# Substitutions in a nanobody against a MADS-box protein

The target is a MADS-box domain-containing protein from seed plants (Spermatophyta).

Target sequence: MGRGRVELKRIENKINRQVTFSKRRNGLLKKAYELSVLCDAEVALIIFSSRGKLYEFGSAGTTKTLERYQHCCYNAQDSNGALSETQSWYQEMSKLKAKFEALQRTQRSTSRL

Starting nanobody, numbered sequentially along the chain: QVQLQESGGGLVQAGSSLRLACAATGSISSIFAMGWYRQAPGKQRGMVAIIFVDGTTNYADSVKGRFTISRDNAKNTVYLQMNSLKPEDTATYYCHAFPLVRRGGSDRTEQYWGQGTQVTVSS

Computed backbone of the complex, before any changes:
Amino acid sequence: MGRGRVELKRIENKINRQVTFSKRRNGLLKKAYELSVLCDAEVALIIFSSRGKLYEFGSAGTTKTLERYQHCCYNAQDSNGALSETQSWYQEMSKLKAKFEALQRTQRSTSRL
Amino acid sequence: QVQLQESGGGLVQAGSSLRLACAATGSISSIFAMGWYRQAPGKQRGMVAIIFVDGTTNYADSVKGRFTISRDNAKNTVYLQMNSLKPEDTATYYCHAFPLVRRGGSDRTEQYWGQGTQVTVSS
């Protein structure tokens, strides 16, 4: 009975969606941790929930790994000189970094959180 | 901030047992993972045992069957029962925690380390 299940799925899907997110987020965090420890991998995992809550894991620190990623993107270029998808991300990250640093300058005139 | 306090280290003969404890205190919403790492002089710090928030565990191959990690959630305390100790187990043992902490209105995971407790196993 797909039509009845669709309506019950919408109400239950909202509650089930929240439970599923927490369970799968924790599973992803666990796998990232295991990969970093068992295989000596450098891992960064960044999750924004649908409500904008941030969850992150960085085996060597998220900032360090993101900078390493940016260096890889900056050096990547296709044979025709066109920007790769990765270099487009690098350009966007540079814009966000500049905005963040500007906001930090404004916040330095206020008390610490 | 989170603080980790280790206890239970010492000098023992090979074949003996020790139990390490590590208590986590501070502004903790939850602890995703806790565990034990060890470092012998001149070597890199290596994983010994980890327990996750869902109760699952991982062990280094060198300690499987001899060491058991457990957790008291009410006390935010992790224990390492070390049986059949060998001289190769001699190291500084560090408690490690991966709590979810509040920073600026958001939750973040951060790594925390204890000061370390010495375990020395004589032959």

All structures and binding outcomes here are computed, not measured.

## T56D, L100W, S106Q

Problem: In the binder, CDR2's Thr56 hydrogen-bonds to target Lys30, while CDR3's Leu100 and Ser106 make no steady contact. True or false: this variant and the starting design have about equal predicted binding?

Solution: True, so the start stays. Asp56 forms a salt bridge with Lys30, Trp100 lies against target Arg25, Leu29 and Tyr55, and Gln106 grazes target Gly52. Lost contacts with target Glu34 and Val37 may offset these gains.

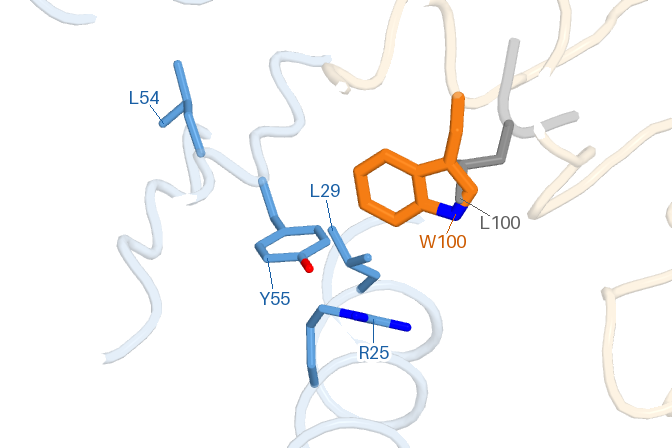
L100W beside target Arg25, Leu29, Leu54 and Tyr55, with the old side chain gray, the new orange and the target blue. Only one of the repeated predictions is pictured each time, with dashes for its possible hydrogen bonds; the text goes by what most predictions agree on, which may be fewer bonds.

## F32Q, T56D, L100W

Problem: The binder's Phe32, in CDR1, touches target Asn26, Leu29 and Lys30; Thr56 bonds to Lys30, and Leu100 is unengaged. Is this a predicted gain-of-binding variant?

Solution: Yes, and it becomes the best design so far. Gln32 touches only Leu29, Asp56 pairs with Lys30, and Trp100 adds a hydrogen bond to Asn26 to its packing. Removing the phenyl ring may let tryptophan settle, though Ser106 also differs from the previous design.

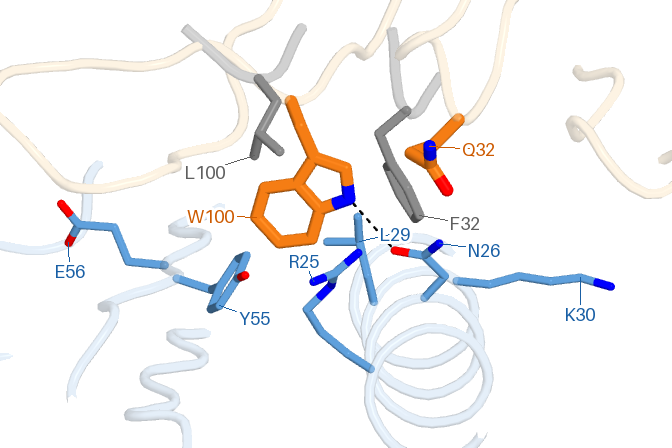
F32Q and L100W near target Arg25, Asn26, Leu29, Lys30 and Tyr55.

## R108T, T109A, Q111H

Problem: In the binder's CDR3, Arg108 touches target Glu56, Thr109 bonds to its backbone and touches target Leu29 and Phe57, and Gln111 grazes target Ser59. How does predicted affinity respond?

Solution: It increases greatly, and all three substitutions carry forward. Thr108 and Ala109 keep their predecessors' contacts, while His111 reaches target Tyr33. Smaller side chains may seat the loop better against the target's strand.

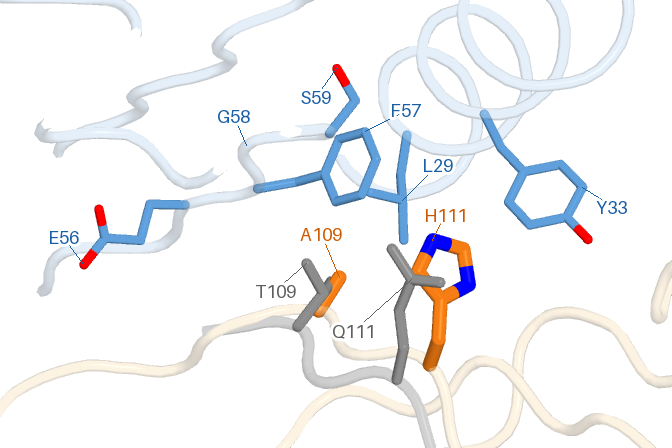
T109A and Q111H near target Leu29, Tyr33, Glu56 and Phe57.

## I50D, D107L, A109V

Problem: The binder's Ile50, in CDR2, touches target Tyr33. Asp107 forms a salt bridge with target Lys53 and backbone bonds with target Leu54 and Glu56; Ala109 touches Leu29 and Phe57. Is predicted binding gained or reduced?

Solution: Reduced, sharply. Leu107 loses the salt bridge, Val109 keeps alanine's contacts, Asp50 scarcely reaches Tyr33, and binder His96 loses its hydrogen bond to that tyrosine. Placing a charge beside this aromatic ring may be costly.

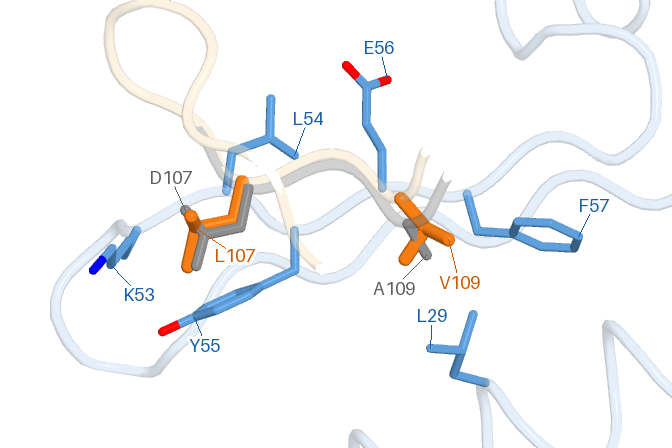
D107L and A109V near target Leu29 and Lys53 through Phe57.

## I50R, F98Y, S106T

Problem: Binder Ile50 touches target Tyr33, CDR3's Phe98 sits among target Leu29, Tyr33 and Phe57, and Ser106 touches target Leu54. Where does the variant's predicted binding land relative to the best design so far?

Solution: Far below it. No reliable complex emerges, so contacts cannot explain the drop. A charge at 50 or a hydroxyl at 98 may suit these greasy surroundings poorly.

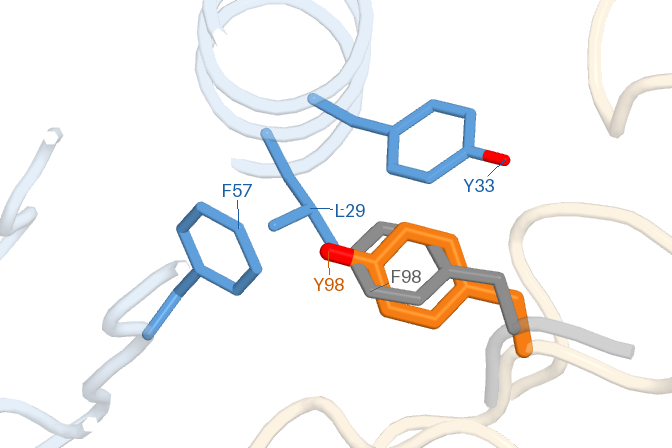
F98Y with target Leu29, Tyr33 and Phe57.

## F52L, R102S, A109V

Problem: The binder's Phe52, in CDR2, covers target Lys30, Tyr33 and Glu34. CDR3's Arg102 lies near the like-charged target Lys53, and Ala109 touches Leu29 and Phe57. Is this a predicted upgrade?

Solution: No, a large downgrade, with an uncertain binding mode. Losing the broad ring or crowding position 109 could outweigh any relief of charge repulsion.

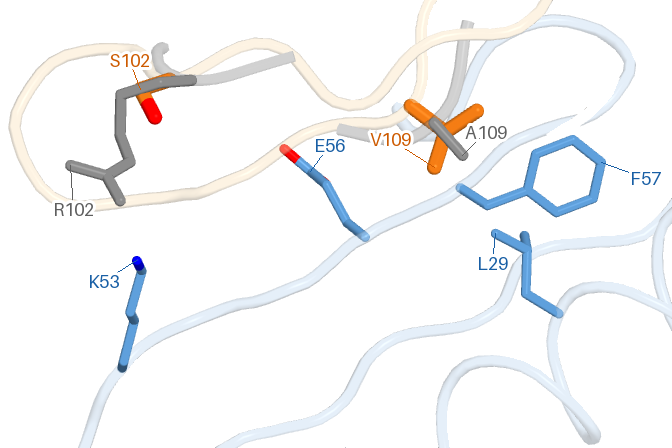
A109V and R102S with target Leu29, Lys53, Glu56 and Phe57.

## F52E, N58S, D107Q

Problem: Binder Phe52 rests on the target's helix, CDR2's Asn58 grazes target Glu34 and Leu38, and Asp107 pairs with target Lys53. True or false: predicted binding stays about equal?

Solution: False; it is far worse, and the binder cannot be placed reliably. Ring loss is again a suspect, and Glu52 might also repel Glu34.

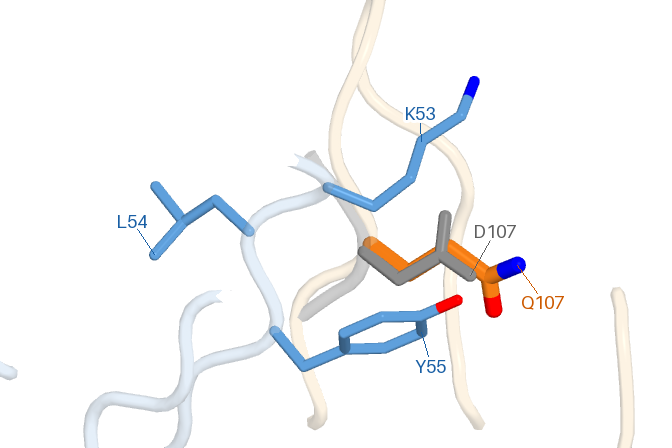
D107Q with target Lys53, Leu54 and Tyr55.

## H96N, F98L, D107A

Problem: In the binder's CDR3, His96 hydrogen-bonds to target Tyr33, Phe98 touches Leu29, Tyr33 and Phe57, and Asp107 pairs with Lys53. Does this variant gain predicted binding?

Solution: Yes, and all three substitutions carry forward. Asn96 only brushes Tyr33, Leu98 keeps the hydrophobic contacts, and Ala107 keeps the backbone bonds without the salt bridge. Binder Gly105 gains a backbone bond to target Leu54, while binder Ala33 and Ile50 reach target Tyr33 and Val37, respectively. Less bulk may allow a closer fit.

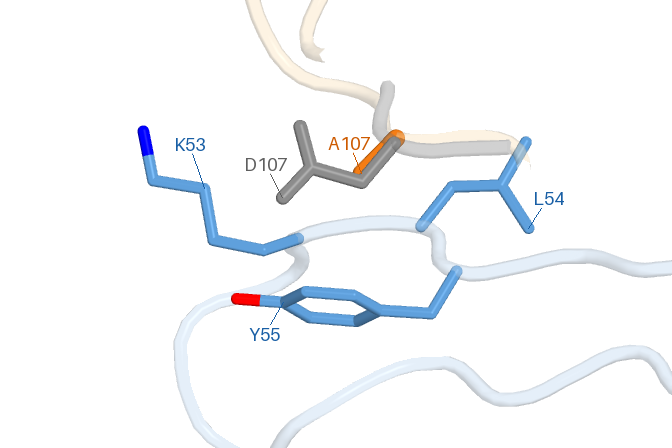
D107A with target Lys53, Leu54 and Tyr55.

## V53F, N58I, S106Q

Problem: Binder Val53, in CDR2, has no steady contact, Asn58 touches target Leu38, and Ser106 touches target Leu54. What happens to predicted affinity?

Solution: Nothing discernible, so nothing is kept. Phe53 reaches target Asn26 and Lys30, Ile58 still touches Leu38, and Gln106 adds a hydrogen bond to target Glu56. These contacts may be too peripheral to matter.

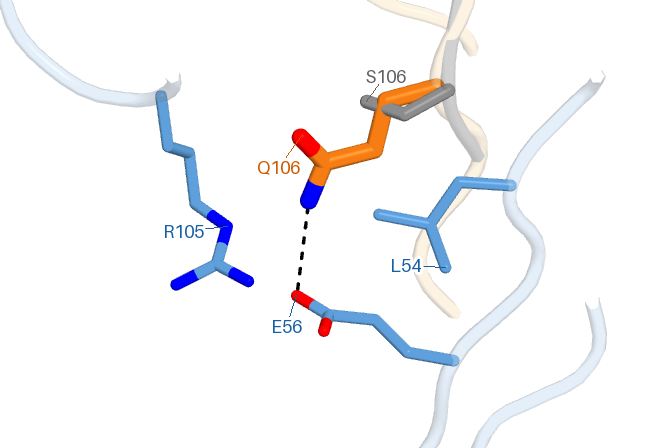
S106Q with target Leu54, Glu56 and Arg105.

## N58I, R103Y, S106Q

Problem: Binder Asn58 and Ser106 touch target Leu38 and Leu54, respectively, while CDR3's Arg103 has no steady partner. Is predicted binding gained or reduced?

Solution: Neither. Ile58 and Gln106 keep the same neighbors and Tyr103 finds none, which fits an essentially unchanged interface.

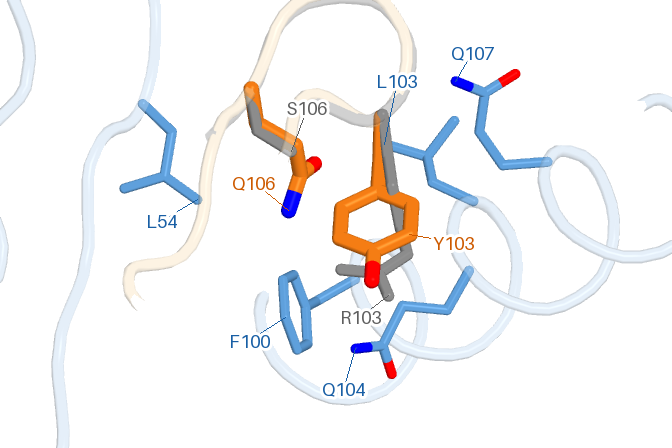
S106Q and R103Y near target Leu54, Phe100, Leu103 and Gln104, with the old binder laid onto the new pose.

## V53F, P99G, S106Q

Problem: Binder Val53 and CDR3's Pro99 lack steady contacts, and Ser106 touches target Leu54. Where does predicted binding land?

Solution: On par with the best design so far. Phe53 meets target Asn26, Gln106 bonds to target Glu56, and Gly99 stays unengaged. Binder Met47 leaves target Val37, perhaps canceling small gains.

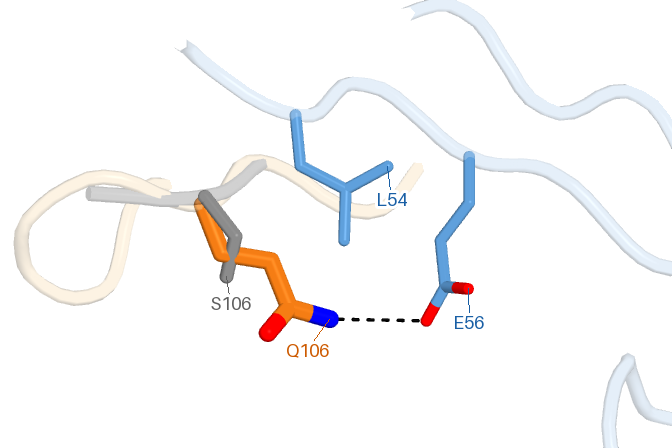
S106Q with target Leu54 and Glu56.

## W100P, G105E, T108K

Problem: Binder Trp100 contacts target Arg25, Asn26, Leu29 and Tyr55; Gly105 bonds to Leu54's backbone, and Thr108 hydrogen-bonds to Glu56. Is this a predicted upgrade?

Solution: No, a steep downgrade without a dependable structure. Proline cannot replace tryptophan's broad surface or hydrogen-bond donor, a plausible but unisolated cause.

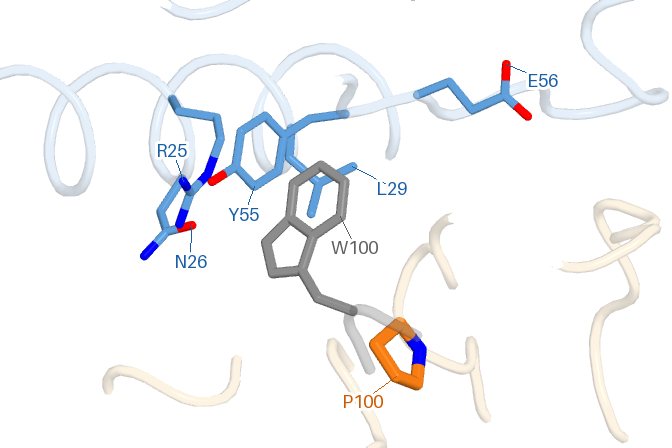
W100P with target Arg25, Asn26, Leu29 and Tyr55.

## A33I, N58I, A107H

Problem: The binder's Ala33, in CDR1, touches target Tyr33, Asn58 touches target Leu38, and Ala107 lies along the target strand at Tyr55. True or false: predicted binding stays about equal?

Solution: False; it is worse. The new residues keep those contacts, but binder Gly105 loses its backbone bond. Since N58I appears in neutral designs, bulk at 33 or 107 is the likelier cause.

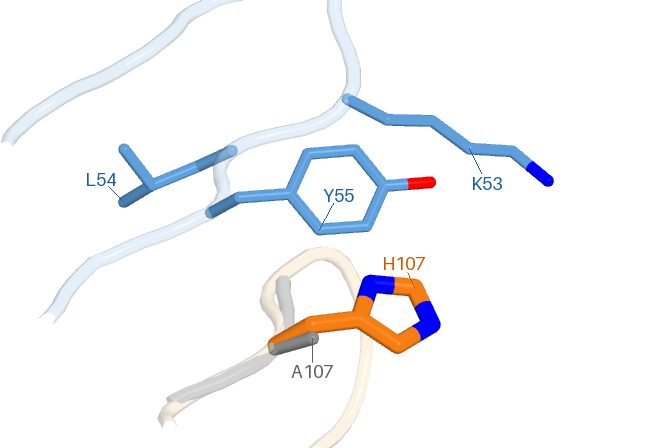
A107H with target Lys53, Leu54 and Tyr55.

## A33K, D56S, G105Q

Problem: Binder Ala33 touches target Tyr33, Asp56 pairs with target Lys30, and Gly105 bonds to target Leu54. Is this a predicted gain-of-binding variant?

Solution: No, it loses heavily. Lys33 hydrogen-bonds to Tyr33, but binder Ile50 loses that ring. Ser56 reduces the salt bridge to a hydrogen bond, and Gln105 loses the backbone bond. Crowding and weaker charge pairing may both contribute.

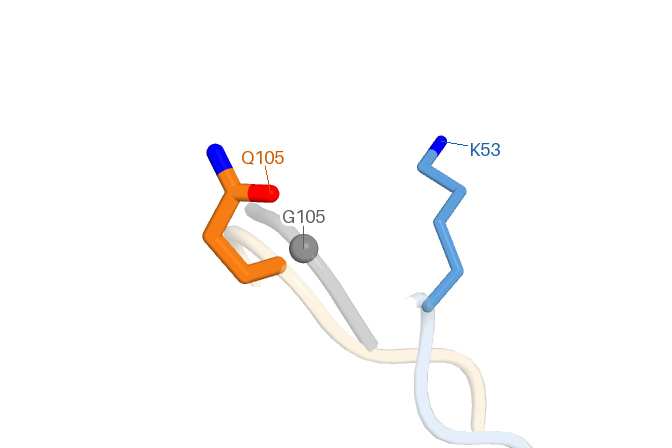
G105Q with target Lys53.

## N58L, G105Q, A107V

Problem: Binder Asn58 touches target Leu38, while Gly105 and Ala107 make backbone bonds to the target's strand. How does predicted affinity respond?

Solution: Not discernibly, so the best design so far stands. Leu58 adds contact with target Glu34 and Val107 keeps its backbone bonds, while Gln105 and binder Thr108 lose hydrogen bonds. G105Q is thus tolerable here, pointing toward A33K or D56S in the previous drop.

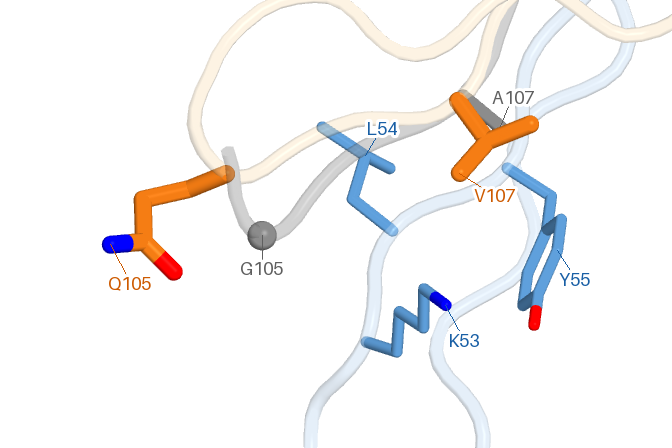
A107V and G105Q near target Lys53, Leu54 and Tyr55, with the old binder laid onto the new pose.

## L98Y, R102I, H111W

Problem: Binder Leu98 sits among target Leu29, Tyr33 and Phe57, Arg102 grazes target Tyr55, and His111 touches Tyr33. Is predicted binding gained or reduced?

Solution: Greatly reduced, with no trustworthy placement. Larger rings at 98 and 111 may overfill the space around Tyr33.

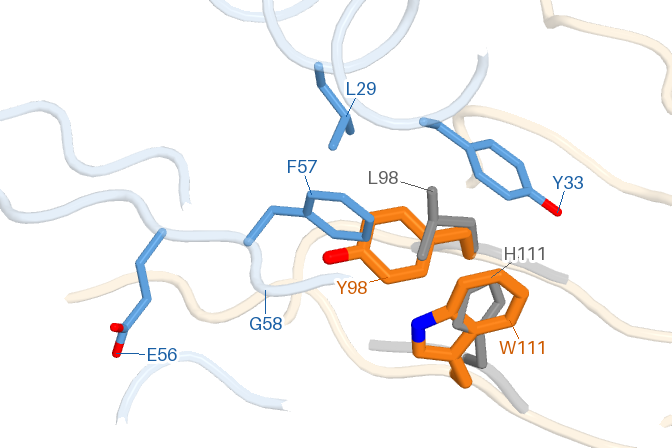
L98Y and H111W near target Leu29, Tyr33 and Phe57, with the variant laid onto the earlier design's pose.

## What this target wants

The best design overall carries F32Q, T56D, H96N, F98L, L100W, D107A, R108T, T109A and Q111H. Its modelled interface is confident, and its predicted binding far exceeds the start's.

Final sequence: QVQLQESGGGLVQAGSSLRLACAATGSISSIQAMGWYRQAPGKQRGMVAIIFVDGDTNYADSVKGRFTISRDNAKNTVYLQMNSLKPEDTATYYCNALPWVRRGGSATAEHYWGQGTQVTVSS

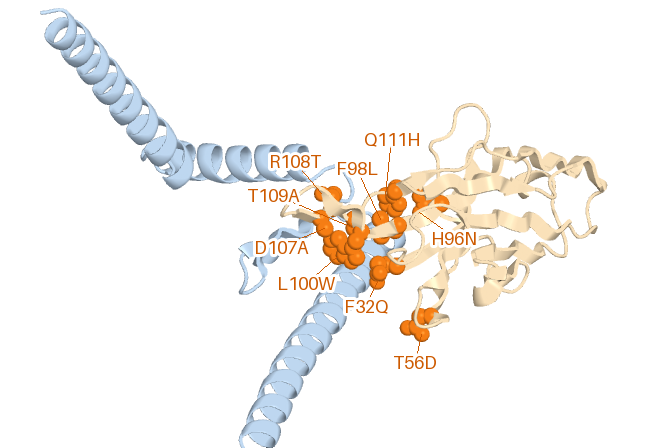
The final complex, target pale blue and binder pale orange, with side chains that differ from the start as orange spheres.

On the target's helix, the predictions favor surrounding Leu29 and Tyr33 with the binder's small Ala33, hydrophobic Ile50, Phe52 and Leu98, and His111, while framework Tyr37 hydrogen-bonds to Tyr33. Binder Asp54 and Asp56 complement target Lys30, and binder Gln32 and Trp100 hydrogen-bond to target Asn26, with the tryptophan spanning helix and strand.

Along target Leu54 to Phe57, they favor backbone pairing with CDR3, using compact residues at 107 to 109. Binder positions 53, 58, 103 and 106 appear tolerant, with little to gain.

The predictions argue against charges at binder positions 33 and 50, tyrosine at 98, valine at 109, and losing the rings at 52 or 100. Because substitutions always come in groups, these preferences remain inferences.